# Reading an interface residue by residue: a minibinder on a PadR family regulator

The target is a PadR family transcriptional regulator from Alphaproteobacteria, and the sequence shown may be one domain of it.

Target sequence: MARAPNTSPQAIKLFSAMVSGANQWRHGYDLMQASGLKSGTLYPLLIRLTESDLLESQWSETEGGRPRARQVYRLTKNGISFASSLLAEECVRDLFKPVASP

Starting binder, a minibinder of 90 residues: HLLTMDEAVAEFKAKVKELMKESGGKYSRAKLRRILRELARELRKKASRRTVRSAILVQIGLLGDKADKEGDEEAEEMAEILLEIAKEYQ

Modelled complex:
Amino acid sequence: MARAPNTSPQAIKLFSAMVSGANQWRHGYDLMQASGLKSGTLYPLLIRLTESDLLESQWSETEGGRPRARQVYRLTKNGISFASSLLAEECVRDLFKPVASP
Amino acid sequence: HLLTMDEAVAEFKAKVKELMKESGGKYSRAKLRRILRELARELRKKASRRTVRSAILVQIGLLGDKADKEGDEEAEEMAEILLEIAKEYQ
Repeated sequence: MARAPNTSPQAIKLFSAMVSGANQWRHGYDLMQASGLKSGTLYPLLIRLTESDLLESQWSETEGGRPRARQVYRLTKNGISFASSLLAEECVRDLFKPVASP
Repeated sequence: HLLTMDEAVAEFKAKVKELMKESGGKYSRAKLRRILRELARELRKKASRRTVRSAILVQIGLLGDKADKEGDEEAEEMAEILLEIAKEYQ
């Protein structure tokens, strides 16, 4: 892998949370819950991965007429390919250790 | 010499937290905007324009979570202000 931040344990946790339901736009809070990452780790990672074109983001709109400053994220096509390959590599590596395969 | 994204994020987060303590919910929107714009400008002295924008975007996420989780109206207002400021750093 060419970039350490995109293959870190934190990135693996985030990709794991996003691959199931990859077409869905997810709030940062939902991703925090699904990945187990704390917000101080999550948001910098989300921004970095968006800059790498592995995620895309947009601003959500509020009900009631006032915009709220909330971003939602999902994997790009490049992100799905990257995440799927990375997670497959991690699965193979885990099979080499005495850890049950899912 | 320039701050990394992680360093800029940490510094800006600390400055915003300090501002929230000083304000105690009492500062007007206009005052919050002036201070937040100055904090971004100060960070820009030590980081690229792109890095400053990234730090602002991270902070919007953190403030949005605080607003939703705690009903913090000042955090909501600050996130809205930072969204406008982020547009200046495209």

Every structure and every outcome below is computed, a judgment of how good the interface looks to a model, and no experiment stands behind any of it.

## Helix 4 by the arginine loop, and helix 1

Problem: The starting design is the first current lead. Position 80 lies on binder helix 4. Is binding gained or reduced with E80R?

Solution: Neither, by prediction; it's unchanged, and the current lead stays. In the lead, the binder's Glu80 makes only slight contact with the target's Arg66 and Ala69. In the variant, the side chain of Arg80 hydrogen-bonds to the backbone of the target's Pro67. Elsewhere, binder Glu76 gains a salt bridge with target Arg68, while binder Leu57 stops packing on target Trp59. The mutation brings a positive charge to a loop already rich in arginine, and the new hydrogen bond may offset that cost.

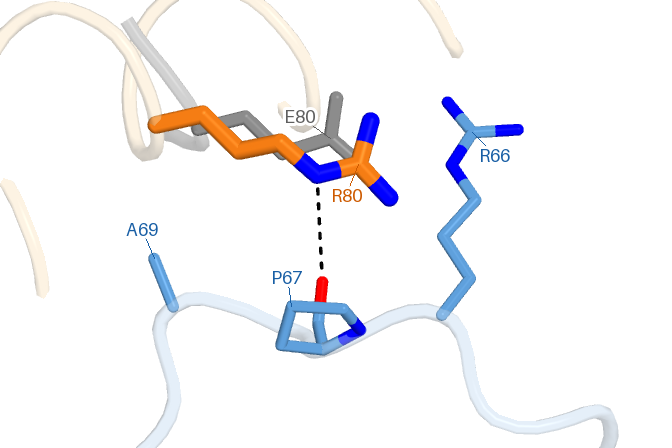
Close-up of E80R, with the old side chain gray, the new one orange and the target's Arg66, Pro67 and Ala69 blue. Only one of the repeated predictions is pictured each time, with dashes for its possible hydrogen bonds; the text follows the consensus of the predictions, so the two can differ.

Problem: Position 6 is near the start of binder helix 1. Is the D6R variant a weaker or stronger partner for the target?

Solution: Weaker, it appears, and by a large margin in the prediction, so the current lead is kept. The binder's Asp6 forms a salt bridge with Arg48 on a target helix. For the variant, the model settles on no dependable placement, so there are no new contacts to read. The likely reason is charge: Arg6 would bring a second positive group to Arg48, where the lead offers a negative one.

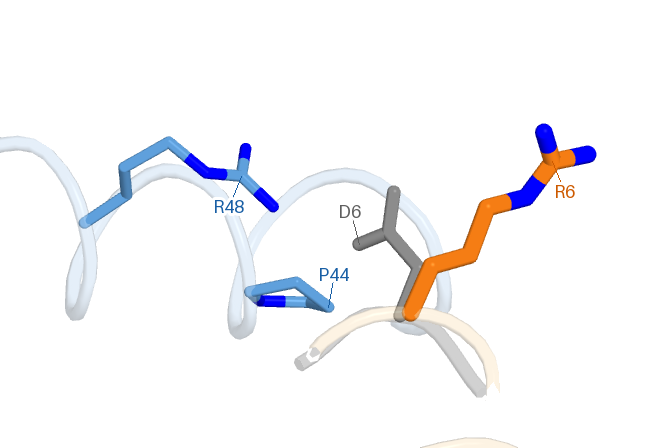
Close-up of D6R, the variant laid onto the earlier design's pose, with the target's Pro44 and Arg48.

## Helix 3, from Ser39 and Tyr43 to the arginines

Problem: Position 62 is on binder helix 3, facing a target helix. Is L62K likely to strengthen binding?

Solution: No, it probably weakens it, and the predicted drop is large. The current lead does not change. The binder's Leu62 packs on the target's Ser39 and Tyr43. Lys62 gives up that packing and makes a hydrogen bond to Ser39 instead. A plausible reading is that this spot rewards a greasy side chain, and that one polar contact doesn't repay the loss of the nonpolar one.

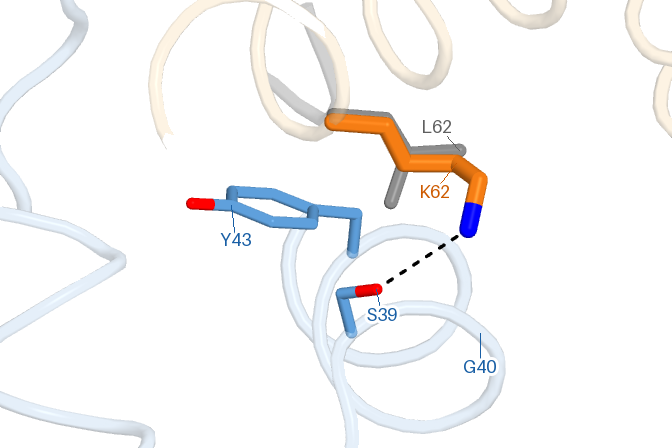
Close-up of L62K, with the target's Ser39, Gly40 and Tyr43.

Problem: Position 68 sits further along the same binder helix, facing the target's arginine loop. Is binding gained or reduced with D68N?

Solution: Reduced, and strongly so by prediction; the current lead stands. The binder's Asp68 holds salt bridges with two target residues, Arg68 and Arg70. Asparagine is close to aspartate in size but carries no charge, so it cannot form a salt bridge. The model finds no dependable arrangement for the variant. The missing negative charge is the probable cause, since little else about the side chain differs.

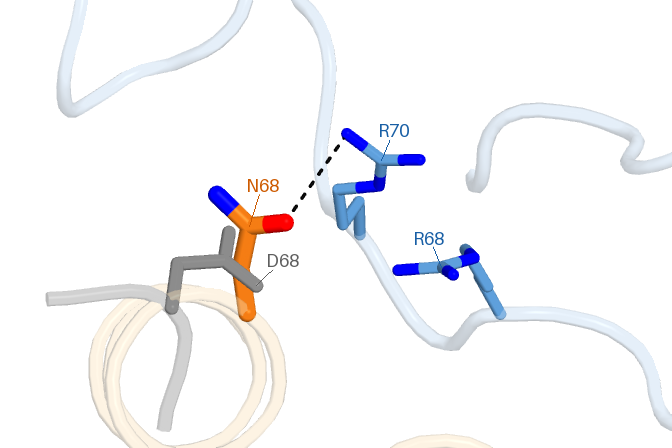
Close-up of D68N, with the target's Arg68 and Arg70.

## The edge of the interface

Problem: Position 13 is on binder helix 1, away from the main contacts. Is the K13R variant a weaker or stronger partner for the target?

Solution: Stronger, it appears, and the predicted gain is plain. The variant becomes the current lead, so Arg13 is carried forward. The binder's Lys13 has no lasting contact with the target, and Arg13 adds only a marginal one, with Gly40 on a target helix. Both side chains are positively charged. The contacts don't account for the improvement, so its cause stays open.

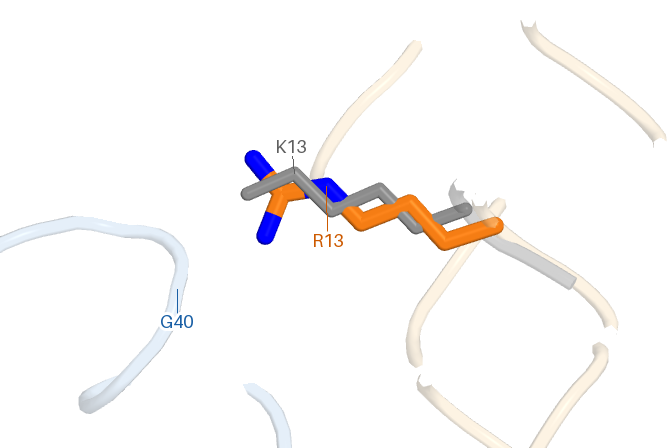
Close-up of K13R, with the target's Gly40.

Problem: Position 66 is on binder helix 3, between residues that face the target. Is K66H likely to strengthen binding?

Solution: No, probably neutral; the prediction barely moves and the current lead remains. Neither the binder's Lys66 nor His66 keeps a lasting contact with the target. Exchanging a long charged side chain for a shorter aromatic one therefore changes nothing at the interface itself, which fits the flat result.

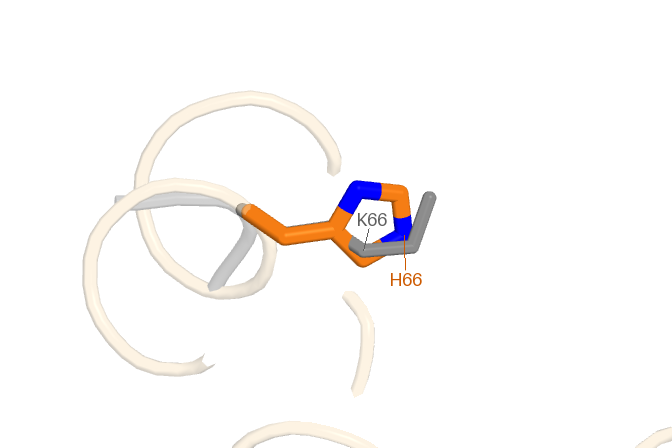
Close-up of K66H, where no target residue is close enough to be drawn.

## Helix 3 over Trp59, Tyr43 and Arg70

Problem: Position 60 is in the middle of binder helix 3. Is binding gained or reduced with I60A?

Solution: Reduced, with a large predicted loss, and the current lead is unchanged. The binder's Ile60 packs on the target's Trp59, in a strand, and on Ala69, in the loop. For Ala60 the model gives no dependable pose, so its contacts can't be listed. Alanine is much smaller than isoleucine, and the likely explanation is that it leaves too little nonpolar surface to cover the tryptophan.

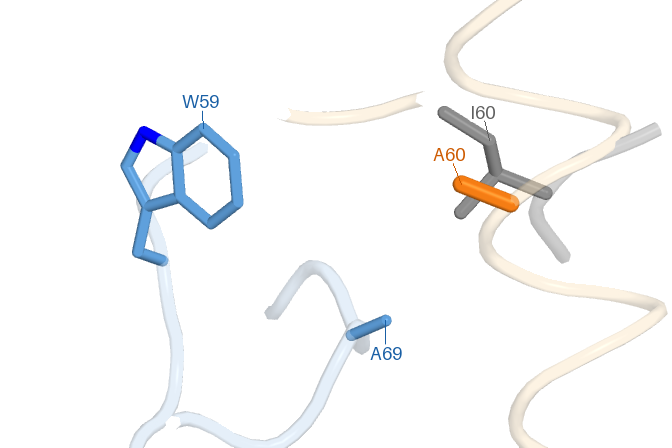
Close-up of I60A, with the target's Trp59 and Ala69.

Problem: Position 65 is toward the far end of binder helix 3. Is the D65E variant a weaker or stronger partner for the target?

Solution: Weaker, it appears, and much weaker by prediction. The current lead holds. The binder's Asp65 hydrogen-bonds to the target's Tyr43 and packs against it. Glu65 leaves Tyr43, packs on the target's Met32 and hydrogen-bonds to Ser39. The charge is the same, so the added length of glutamate may be what moves the contacts. Why the shift should cost so much is not clear from the contacts alone.

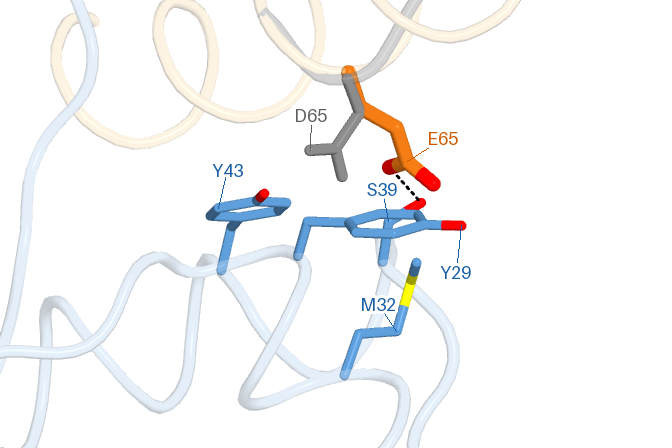
Close-up of D65E, with the target's Tyr29, Met32, Ser39 and Tyr43.

Problem: Position 67 is a small residue on binder helix 3. Is A67G likely to strengthen binding?

Solution: No, it probably weakens it, again by a wide predicted margin, and the current lead stays in place. The binder's Ala67 makes a marginal contact with the target's Arg70, and Gly67 makes none that lasts. The wider changes are more telling. Binder Leu57 loses its packing on target Trp59, and binder Ile60 and Leu83 both lose theirs on target Ala69, while binder Asp68 adds packing on target Arg70. Glycine makes a helix more flexible, so a loosened helix 3 is a reasonable inference for the scattered losses.

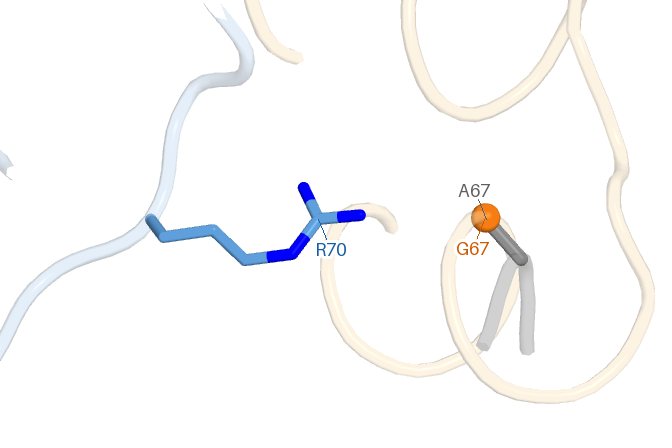
Close-up of A67G, with the target's Arg70.

## Helix 4 over Trp59, and the arginines again

Problem: Position 83 is on binder helix 4. Is binding gained or reduced with L83K?

Solution: Gained, by prediction, and plainly. The variant becomes the current lead, now with Arg13 and Lys83 together. The binder's Leu83 packs on the target's Trp59 and Ala69, and Lys83 packs on the same two residues. Lysine has a long carbon chain beneath its charge, which probably lets it keep this nonpolar contact. That explains why the mutation is tolerated; the unchanged contacts don't show why it helps.

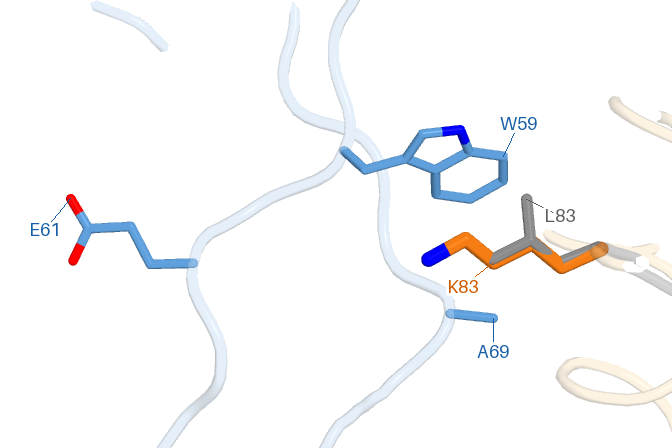
Close-up of L83K, with the target's Trp59, Glu61 and Ala69.

Problem: D65E comes up again, this time on a lead that has Lys83. Is the D65E variant now a weaker or stronger partner for the target?

Solution: Apparently neither; the prediction is level and the current lead remains. In this lead the binder's Asp65 no longer touches the target's Tyr43 and instead packs on Met32. Glu65 keeps the Met32 packing and adds a hydrogen bond to the target's Ser39. With no Tyr43 contact left to lose, the swap may simply disturb less than it does before Lys83 is present. The same mutation can thus be predicted costly in one background and harmless in another.

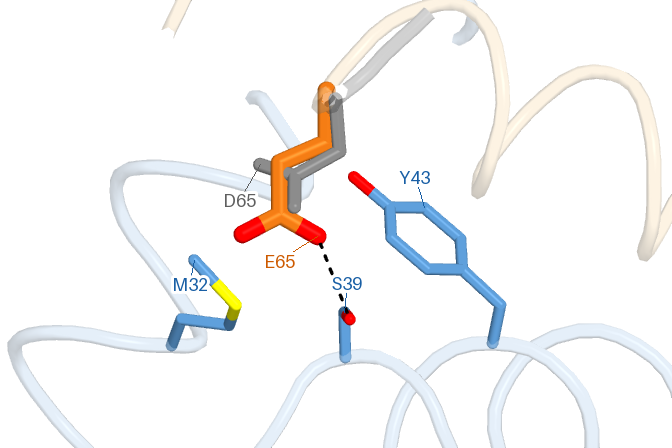
Close-up of D65E in the newer lead, with the target's Met32, Ser39 and Tyr43.

Problem: Position 76 is on binder helix 4, beside the arginine loop. Is E76D likely to strengthen binding?

Solution: No, probably neutral, and the current lead is kept. The binder's Glu76 forms salt bridges with the target's Arg68 and Arg70. Asp76 is shorter, yet it keeps both and adds one with Arg66. Both side chains are negatively charged, which is probably what matters most here. The additional salt bridge brings no predicted advantage.

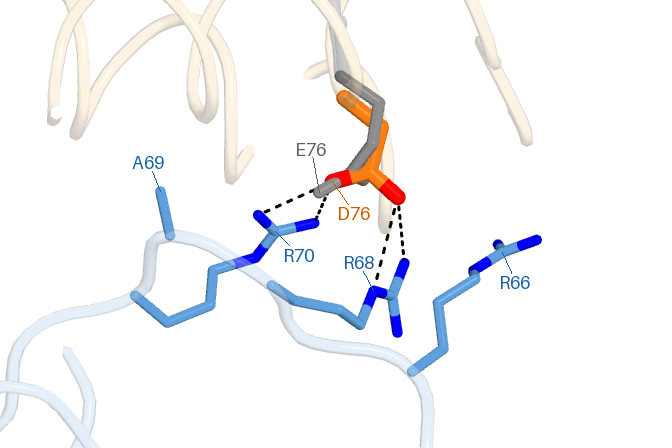
Close-up of E76D, with the target's Arg66, Arg68, Ala69 and Arg70.

## Helix 1 on Pro44 and Ile47, and the Glu51 side

Problem: Position 5 is near the start of binder helix 1. Is binding gained or reduced with M5F?

Solution: Gained, by prediction, and clearly so. The variant becomes the current lead, now carrying Phe5, Arg13 and Lys83. The binder's Met5 packs on the target's Pro44, Ile47 and Arg48, and Phe5 packs on the same three. Elsewhere, binder Glu76 exchanges its salt bridge with target Arg68 for packing on that residue. The contact partners at position 5 are unchanged, so the inference is modest: a bulky aromatic ring may fill this largely nonpolar patch better than methionine does.

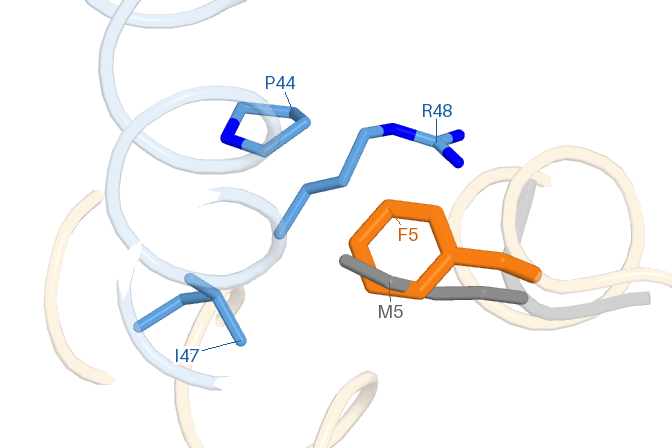
Close-up of M5F, with the target's Pro44, Ile47 and Arg48.

Problem: Position 50 is near the start of binder helix 3. Is the R50E variant a weaker or stronger partner for the target?

Solution: Apparently neither, and the current lead stays. In this lead the binder's Arg50 packs on the target's Glu51, whereas Glu50 only grazes it. Binder Asp65 also loses its packing on target Ser39. Placing a negative charge near Glu51 might be expected to hurt, but the prediction shows no such penalty. Perhaps the looser contact keeps the two like charges from mattering much.

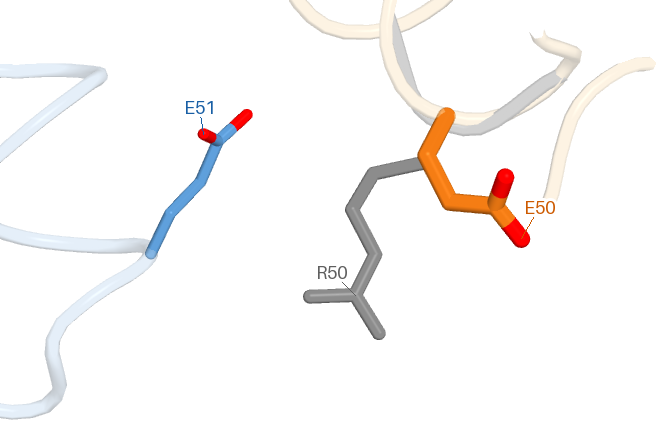
Close-up of R50E, with the target's Glu51.

Problem: Position 13, arginine in the current lead, is changed once more. Is R13L likely to strengthen binding?

Solution: No, probably neutral, so Arg13 is retained. The binder's Arg13 makes a marginal contact with the target's Gly40, and Leu13 makes none that lasts. Losing both the charge and that faint contact leaves the prediction where it was. Neither feature, then, is an obvious source of the earlier gain from lysine to arginine, which remains unexplained.

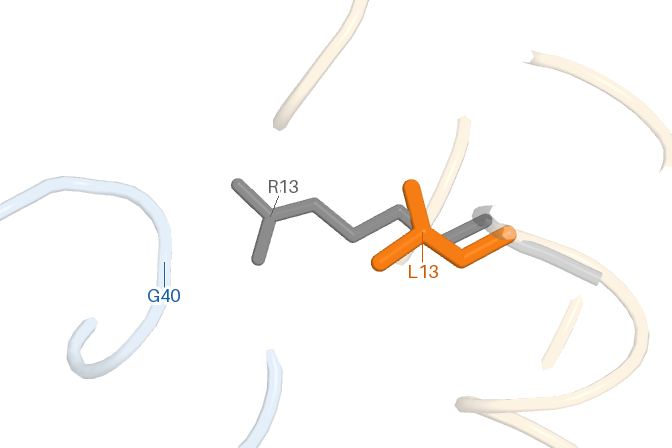
Close-up of R13L, with the target's Gly40.

## The arginine loop, Ser39 and Glu51 revisited

Problem: Position 76 on binder helix 4 now receives an uncharged side chain. Is binding gained or reduced with E76M?

Solution: Reduced, by prediction, and plainly; the current lead is unchanged. The binder's Glu76 packs on the target's Arg68 and holds a salt bridge with Arg70. Met76 packs on both arginines but has no charge to pair with them. Binder Asp65 shifts as well: it takes up a hydrogen bond and packing with target Tyr43 and a salt bridge with Arg70, and gives up its contacts with Met32 and Ser39. The lost negative charge at position 76 is the likeliest cause, in keeping with the neutral result for aspartate there.

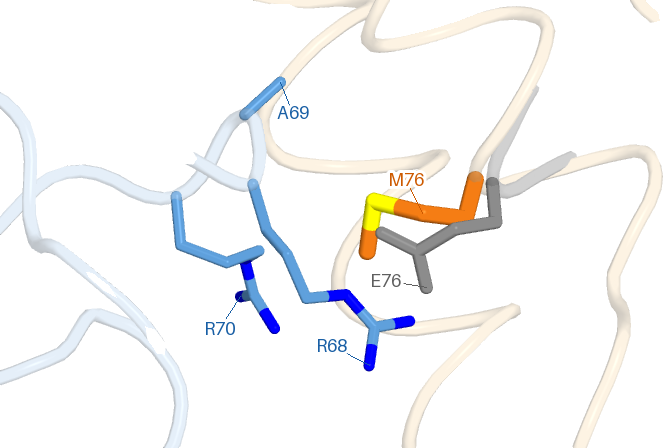
Close-up of E76M, with the target's Arg68, Ala69 and Arg70.

Problem: Position 62 on binder helix 3 is tried with an aromatic residue. Is the L62F variant a weaker or stronger partner for the target?

Solution: Apparently neither, and Leu62 stays in the current lead. The binder's Leu62 packs on the target's Ser39. Phe62 reaches more of the target helix, packing on Ser39, Gly40, Tyr43 and Pro44, while binder Glu76 loses its packing on target Arg68. Both side chains are nonpolar, which probably explains why the change is tolerated. The broader contact earns nothing extra in the prediction.

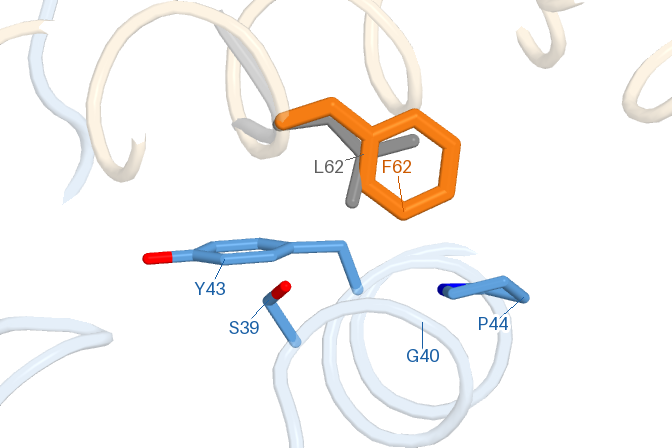
Close-up of L62F, with the target's Ser39, Gly40, Tyr43 and Pro44.

Problem: Position 50 on binder helix 3 is changed to the other long, positively charged residue. Is R50K likely to strengthen binding?

Solution: No, probably neutral; the current lead stays as it is. The binder's Arg50 and Lys50 both pack on the target's Glu51. Elsewhere, binder Glu80 gains a salt bridge with target Arg66, with no visible benefit. Charge and contact are both kept at position 50, so a level prediction is unsurprising.

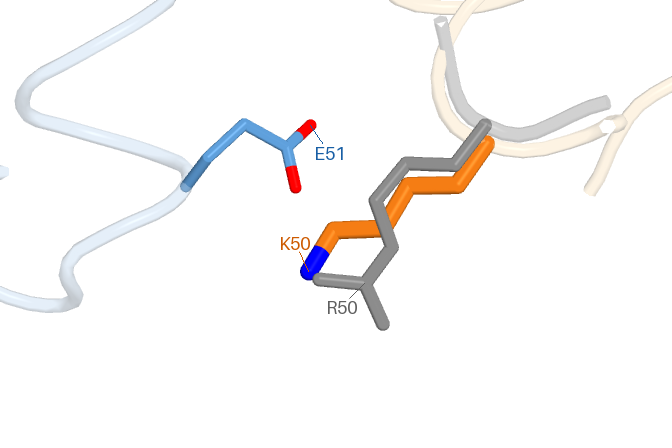
Close-up of R50K, with the target's Glu51.

## The whole interface

The last current lead is the best design overall. It combines M5F, K13R and L83K, and it is predicted to be far better than the starting binder.

Final binder sequence: HLLTFDEAVAEFRAKVKELMKESGGKYSRAKLRRILRELARELRKKASRRTVRSAILVQIGLLGDKADKEGDEEAEEMAEILKEIAKEYQ

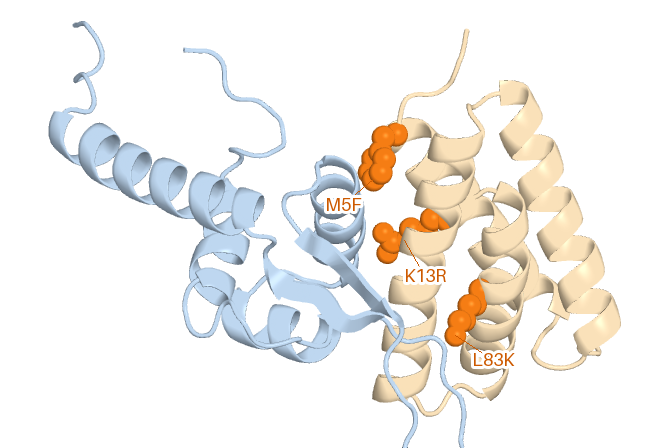
The whole final complex, with the target pale blue, the binder pale orange and the side chains that differ from the start shown as orange spheres.

## What this target wants from a binder

The predictions favor a nonpolar stripe flanked by negative charge. On the binder, position 5 does best with a large nonpolar side chain over the target's Pro44 and Ile47, and phenylalanine is preferred to methionine. Position 60 wants the bulk of isoleucine against Trp59 and Ala69; alanine is predicted to be far too small. Position 62 accepts leucine or phenylalanine near Ser39, but not lysine. Leu57 and Val58 also pack along this stripe in the final model, though neither is tested.

Charge should oppose the target's arginines. Asp6 faces Arg48, and reversing its charge is predicted to be very costly. Asp68 faces Arg68 and Arg70, and even the neutral look-alike asparagine fails in the model. Position 76 accepts glutamate or aspartate, while methionine is predicted to be worse.

Some positions need more caution. Position 67 favors alanine over glycine, probably for the sake of the helix. Position 83 favors lysine over leucine, although both touch the same target residues. Position 13 favors arginine over lysine, yet leucine matches arginine, so no rule about charge follows. At position 65, glutamate in place of aspartate is predicted to be harmful in one lead and neutral in a later one, so it is best judged in its own background.

Positions 50, 66 and 80 tolerate every change tried, which makes them poor places to look for large predicted gains. What the predictions advise against is removing negative charge beside the arginines, shrinking or charging the nonpolar side chains at positions 60 and 62, and assuming that an additional contact always means a better interface.